Nanobody mutations against a DUF4351 domain-containing protein

The target is a DUF4351 domain-containing protein from Gammaproteobacteria.

Target sequence: MLTQIDIERLPAYRRVMEKGMERGMVLGLEKGEAMFLMRQLGHKFGPLPPALEQRIENAGSQELALWGERVLSAKTLDEVFTVS

Starting nanobody, numbered sequentially along the chain: EVQLVESGGGVVQPGGSLRLSCAASGFIKNSIMEYWYRQAAGIERELIASILGGSGPKYVDSVKGRFTISRDNSENTMYLQMNSLRAEDTGLYYCAKFAPDPSSTGPVPKYYEYWGQGTLVTVSS

Predicted structure:
């Protein structure tokens, strides 16, 4: 009971849907991933410049997946974005 | 204190080319993003080109295919090659870098955005 409708009431879910994207659409999913990544980066490393936010918002799924994985263990912001 | 200094601006005819340079007055280590803005009179600054970490360059549509951002890590210098220039490209061009604040002493470094003062590009017949 707790989970069946609650997801659709969450602000993050509403924001994704209000930006014109239905659940499962690639463009909407990428925007949701970018928003989550920016929240994680901001929480861990502090405010980001608008240019970096824009770059993340325009990134593709492969980049977002890589950076999202790295942010879990990164101790510095550059560890998230450096090519290894 | 480290500053970025742009050079290479000037007056050029439509269809011409310019190469802008962005050099640091001091040592900026481990920049994670390097980028160019431009500002025409009466308009807010526009991000036009960027390099993020090791990702390839990205451009706004209005300059795609005409402008190329590049860098030389051994010289700590960034470039913007501008080809097929148009009147609407006229403006003040700024470079910027986002990198760790060298004075940061905490367990998680703070980051600082470095800016230049701009170089003027005028495209006129």
């Amino acid at each position: 009971m707790l989970t069946q409708i609650d997801i659709e009431r969450l602000p993050a879910y509403r924001r994704v849907m209000e930006k014109g994207m239905e659940r499962g659409m690639v463009l909407g999913l990428e925007k949701g991933e970018a928003m989550f990544l920016m929240r994680q980066l901001g929480h861990k490393f502090g405010p980001l410049p608008p240019a970096l936010e824009q770059r993340i918002e325009n990134a593709g799924s492969q980049e977002l997946a890589l950076w999202g994985e790295r942010v879990l263990s990164a101790k510095t912001l550059d560890e998230v974005f450096t090519v290894s | 204190e480290v500053q970025l200094v742009e050079s290479g601006g000037g007056v050029v005819q439509p269809g011409g080319s310019l190469r802008l340079s962005c050099a640091a007055s001091g040592f900026i280590k481990n920049s994670i993003m390097e980028y160019w803005y431009r500002q025409a009179a009466g308009i807010e600054r526009e991000l036009i080109a960027s390099i993020l970490g090791g990702s390839g360059p990205k451009y706004v549509d209005s300059v795609k295919g005409r402008f190329t951002i590049s860098r030389d890590n051994s010289e700590n210098t960034m470039y913007l090659q501008m080809n097929s220039l148009r009147a609407e490209d006229t403006g003040l061009y700024y470079c910027a870098k986002f990198a760790p604040d060298p004075s940061s002493t905490g367990p998680v470094p703070k980051y600082y955005e470095y800016w230049g003062q701009g170089t003027l590009v005028t495209v006129s017949s």

All structures and effects on binding here are a prediction model's informed guesses, not measurements.

The first design mutates binder lysine 58 to tyrosine, after which the binder is predicted to bind far more tightly. In CDR2, Lys58 lies against target Arg55, while Tyr58 also reaches target Asn58. Replacing a positive charge beside arginine with an aromatic ring plausibly explains the gain. Binder Ser50 and Gly56 lose their hydrogen bonds to target Arg55, but framework Tyr37 now touches target Ala51, and framework Leu47 gains a backbone hydrogen bond to target Gln54. This becomes the working design.

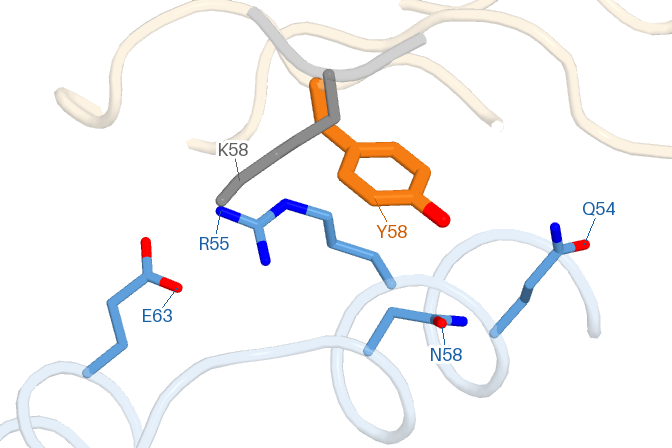
Lysine 58 to tyrosine, with the old side chain gray, the new one orange and target Gln54, Arg55, Asn58 and Glu63 blue. Here and below, any dashes link polar atoms that lie close in one sampled model; some don't hold up in repeat predictions, and the text doesn't count them.

Should the binder carry phenylalanine 98 to tryptophan, its affinity is expected to fall. Either ring at this CDR3 position meets target Pro49, Leu52 and Leu77. However, the backbone hydrogen bond between binder Gly54 and target Phe81 gives way to one between binder Gly53 and target Val83, suggesting that the larger ring shifts the fit.

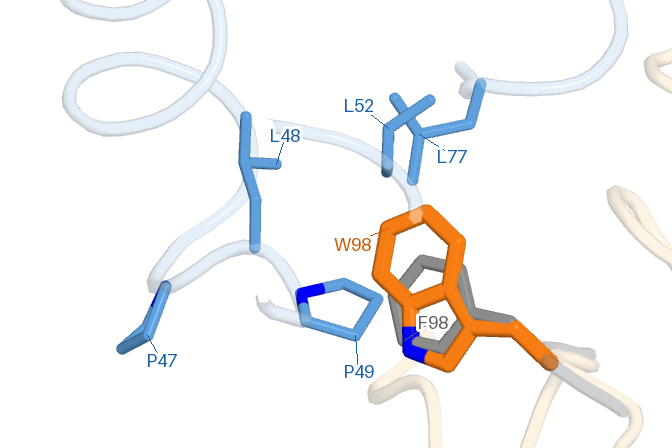
Phenylalanine 98 to tryptophan, with target Pro49, Leu52 and Leu77.

The isoleucine 32 to valine variant's modelled grip is about the same as the working design's. The shorter CDR1 side chain keeps target Leu77 and Phe81 but loses Asp78, and binder Leu47 loses its hydrogen bond to target Gln54. The hydrophobic contacts seem to be the ones that matter. The working design is unchanged.

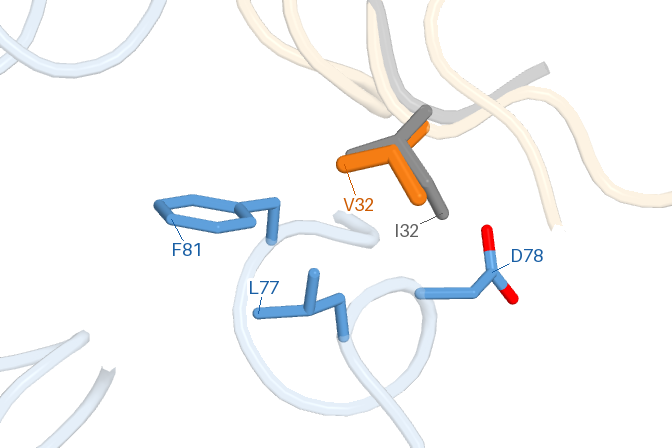
Isoleucine 32 to valine, with target Leu77, Asp78 and Phe81.

After methionine 33 to leucine and valine 108 to isoleucine, the binder is predicted to bind much as before. In CDR1, Leu33 keeps methionine's contacts with target Ala51 and Leu52 but not Arg55. In CDR3, Ile108 adds target Lys75 to valine's contact with Phe45. The binder's Leu47 hydrogen bond is lost. The mutations may each be neutral or may offset one another, and the pair is not kept.

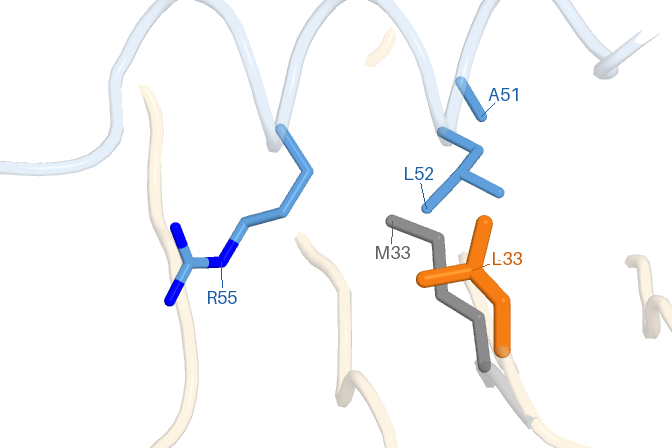
Methionine 33 to leucine, with target Ala51, Leu52 and Arg55.

Should the binder carry tyrosine 35 to asparagine, its computed affinity drops. The CDR1 tyrosine rests on target Ala51, which the small, polar asparagine hardly reaches. Binder Tyr37 also leaves that alanine, and binder Leu47 and Gly54 lose their hydrogen bonds, although Tyr58 gains one to target Gln54. The ring at 35 probably helps seat this whole patch.

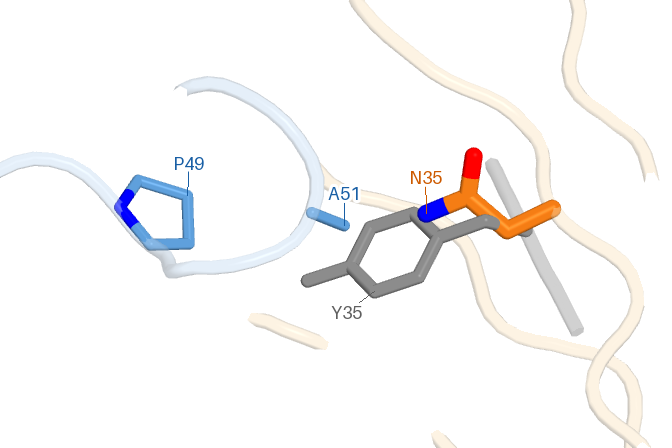
Tyrosine 35 to asparagine, with target Pro49 and Ala51.

With isoleucine 32 to tyrosine and valine 108 to isoleucine, the predicted grip is far looser. In the working design, Ile32 sits against target Leu77, Asp78 and Phe81, and Val108 against target Phe45. The variant cannot be placed reliably on the target, so there are no new contacts to explain the loss.

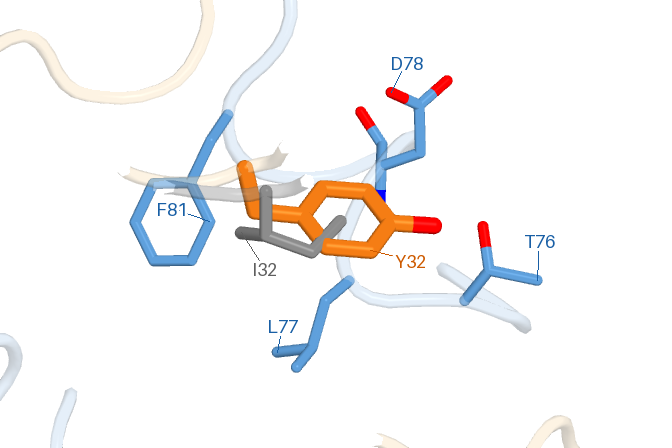
Isoleucine 32 to tyrosine, with target Thr76, Leu77, Asp78 and Phe81.

After isoleucine 32 to tyrosine alone, the binder is expected to bind far more loosely, so this mutation could account for the previous result. Tyr32 keeps isoleucine's partners and adds target Leu52, while CDR3 picks up target His43, Lys44 and Lys75. Meanwhile binder Met33, Tyr37 and Leu47 lose their interactions with target Arg55, Ala51 and Gln54, respectively. The bulky ring may tilt the binder off that helix, at a cost the added contacts do not repay.

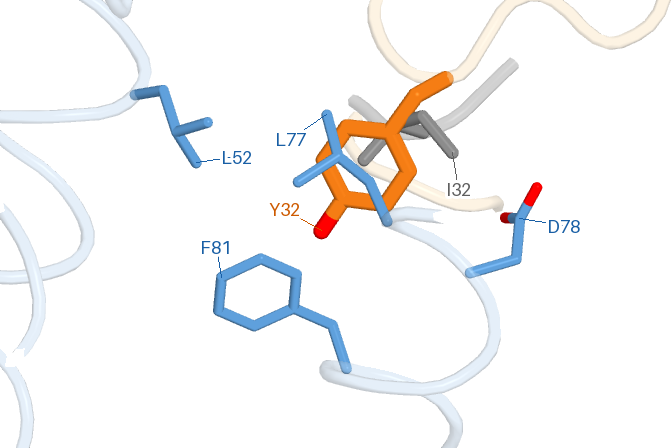
Isoleucine 32 to tyrosine, with target Leu52, Leu77, Asp78 and Phe81.

Should the binder carry glycine 54 to tyrosine and glutamate 113 to methionine, its predicted affinity falls sharply. In CDR2, Tyr54 trades glycine's backbone hydrogen bond with target Phe81 for contact with target Thr82 and Ser84. In CDR3, Met113 touches target Pro49 as glutamate does. Binder Ser55 gains a hydrogen bond to target Glu63, while binder Leu47 loses its own. The lost backbone pairing may matter, but the two mutations' effects cannot be separated.

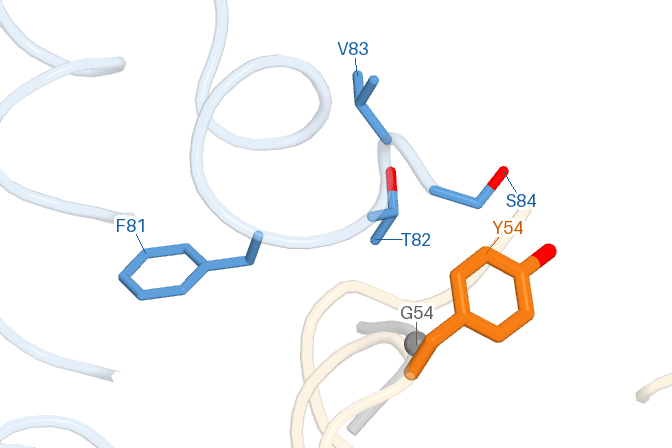
Glycine 54 to tyrosine, with target Phe81, Thr82, Val83 and Ser84.

The variant with isoleucine 32 to valine and methionine 33 to proline has a much weaker modelled grip. No dependable bound arrangement emerges. Since Val32 alone is tolerated, proline is the likely cause: it removes the side chain that spans target Ala51, Leu52 and Arg55, and may distort the CDR1 backbone.

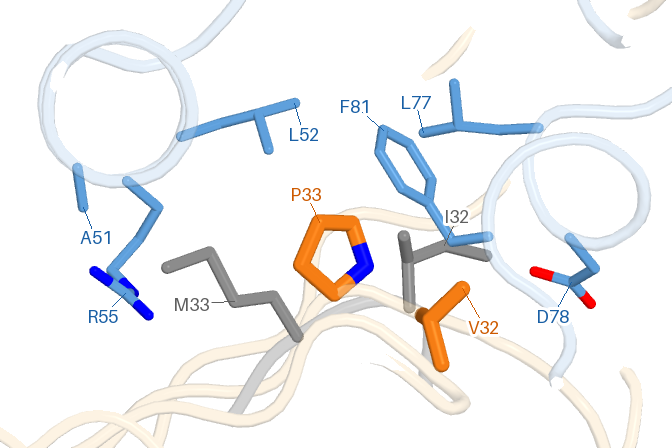
Isoleucine 32 to valine and methionine 33 to proline, with target Ala51, Leu52, Arg55, Leu77 and Phe81.

After leucine 52 to isoleucine and valine 108 to isoleucine, the binder is predicted to bind far more loosely. In CDR2, Ile52 keeps target Trp67 and Phe81 but exchanges target Leu52 for Arg55, and binder Gly54 loses its backbone bond to Phe81. Binder Ile108 leaves target Phe45 and only grazes Lys75. Branching next to the backbone may fit poorly at binder position 52, though this design does not isolate that effect.

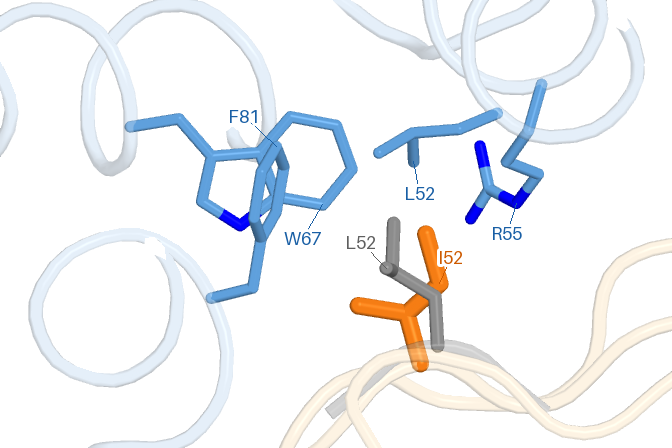
Leucine 52 to isoleucine, with target Leu52, Arg55, Trp67 and Phe81.

Should the binder carry isoleucine 28 to threonine and methionine 33 to isoleucine, both in CDR1, its expected affinity falls steeply. Position 28 makes no consistent target contact either way. Ile33 keeps only target Leu52, losing Ala51 and Arg55, and the binder's Tyr37 contact and Leu47 hydrogen bond disappear too. Isoleucine may lack methionine's reach, although Thr28 could also alter the loop.

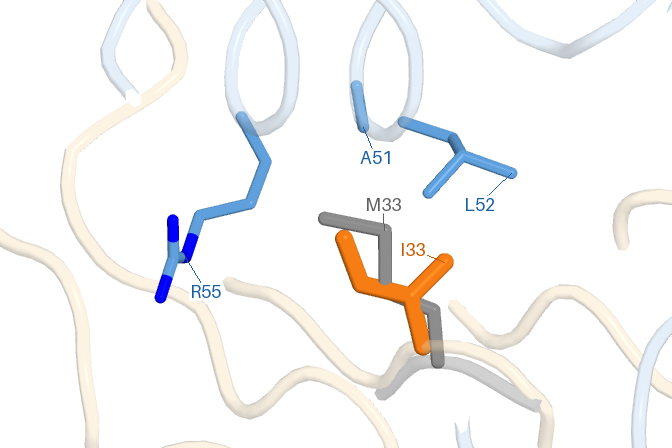
Methionine 33 to isoleucine, with target Ala51, Leu52 and Arg55.

The leucine 52 to glutamate variant's computed grip is far looser than the working design's. Its position on the target is uncertain. The original leucine nestles among target Leu52, Trp67 and Phe81, and burying a negative charge in that hydrophobic cluster is presumably costly.

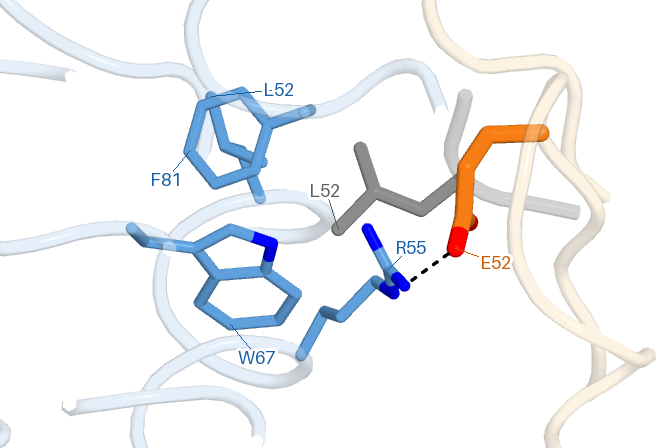
Leucine 52 to glutamate, with target Leu52, Arg55, Trp67 and Phe81.

After isoleucine 32 to valine and glycine 54 to asparagine, the binder is predicted to bind more tightly. In place of glycine's bond to target Phe81, Asn54 lies against target Thr82 and Val83 and hydrogen bonds to the Val83 backbone. Val32 again keeps target Leu77 and Phe81 without Asp78, and the binder's Leu47 hydrogen bond is lost. Because Val32 alone changes little, the gain probably comes from asparagine, whose compact amide suits a loop backbone. Both mutations join Tyr58 in the working design.

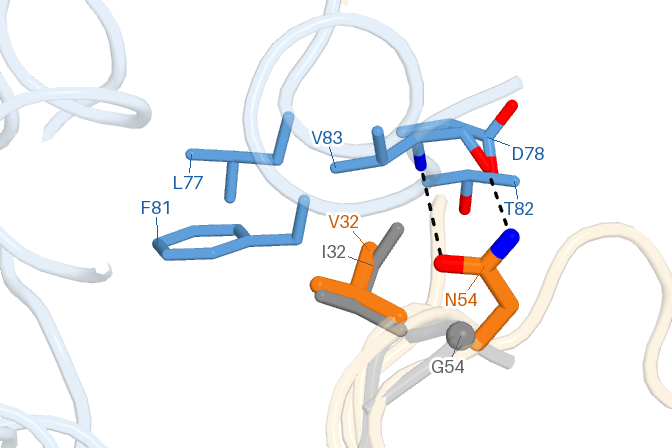
Isoleucine 32 to valine and glycine 54 to asparagine, with target Leu77, Phe81, Thr82 and Val83.

Should this working design carry serine 55 to aspartate, its affinity is expected to fall. In CDR2, Ser55 only brushes target Arg55 and Glu63. Aspartate puts a negative charge close to that glutamate, making repulsion the likely explanation.

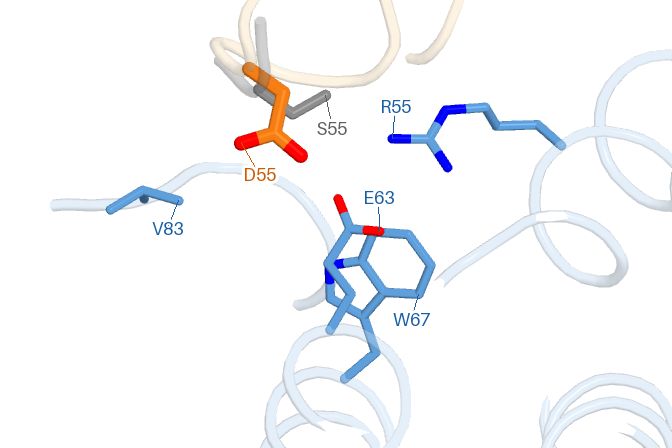
Serine 55 to aspartate, with target Arg55, Glu63, Trp67 and Val83.

The tyrosine 35 to proline variant's predicted grip is far looser than before, and no trustworthy complex is found. Like asparagine, proline removes the ring that covers target Ala51, and it may also disrupt the binder's own backbone.

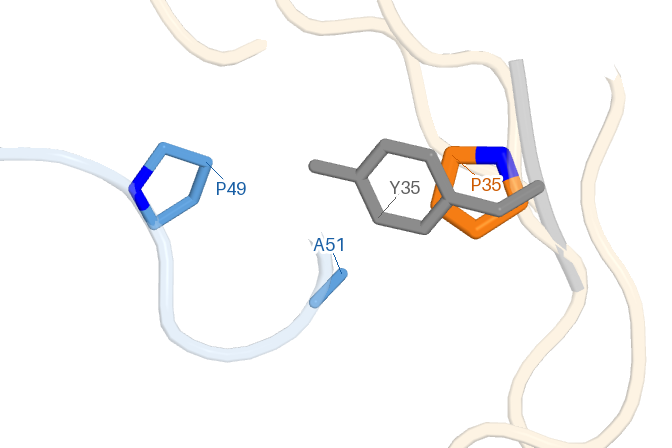
Tyrosine 35 to proline, overlaid on the working design's pose, with target Pro49 and Ala51.

After valine 108 to isoleucine alone, the binder is expected to bind about as before. Ile108 keeps target Phe45 and adds Lys75 without evident benefit, so valine stays. This tolerance also points to binder Ile52 as the main problem in their earlier pairing.

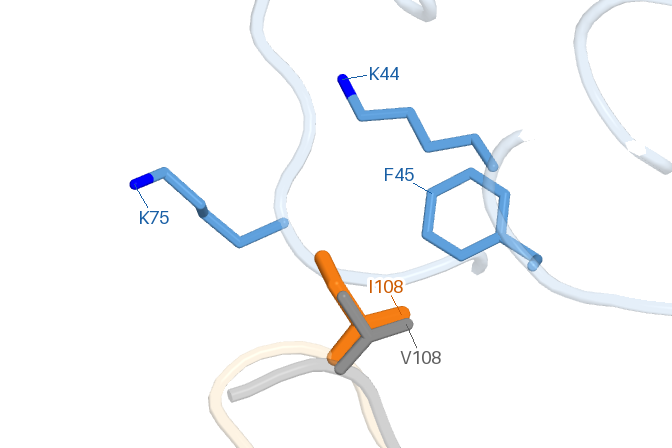
Valine 108 to isoleucine, with target Lys44, Phe45 and Lys75.

The best design overall carries isoleucine 32 to valine, glycine 54 to asparagine and lysine 58 to tyrosine. It is predicted to bind far better than the starting nanobody, with moderate confidence in the modelled interface.

Final sequence: EVQLVESGGGVVQPGGSLRLSCAASGFIKNSVMEYWYRQAAGIERELIASILGNSGPYYVDSVKGRFTISRDNSENTMYLQMNSLRAEDTGLYYCAKFAPDPSSTGPVPKYYEYWGQGTLVTVSS

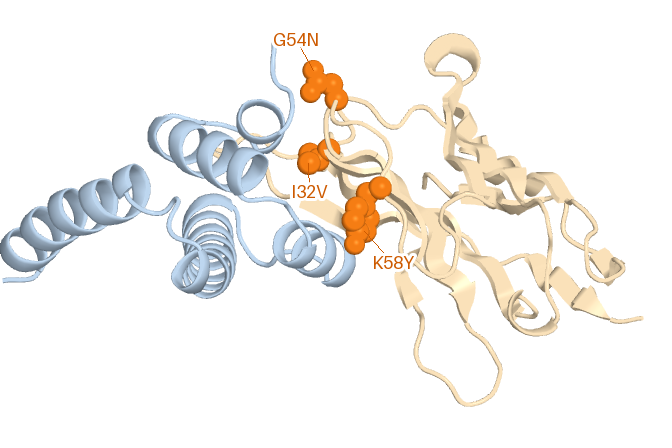
The final complex, with the target pale blue, the binder pale orange and the mutated side chains as orange spheres.

Against this target, the predictions favor closely fitted hydrophobic side chains. These are valine or isoleucine at binder position 32 against target Leu77 and Phe81, leucine at 52 against target Leu52, Trp67 and Phe81, and phenylalanine at 98 against target Pro49, Leu52 and Leu77. Binder Met33, or possibly leucine, and Tyr35 cover target Ala51, while valine or isoleucine at binder 108 serves for target Phe45. The predicted gains lie in CDR2, with tyrosine at 58 along target Arg55 and Asn58, and asparagine at 54 bonding to the target's Val83 backbone.

In the binder, the predictions disfavor extra bulk at 32 and 98, negative charge at 52 and 55, loss of the ring at 35, and proline at 33 or 35. Isoleucine at 33 or 52 and tyrosine at 54 are also suspect, though each appears only alongside another mutation. Added contacts alone do not assure tighter predicted binding, especially when they come with losses elsewhere in the interface.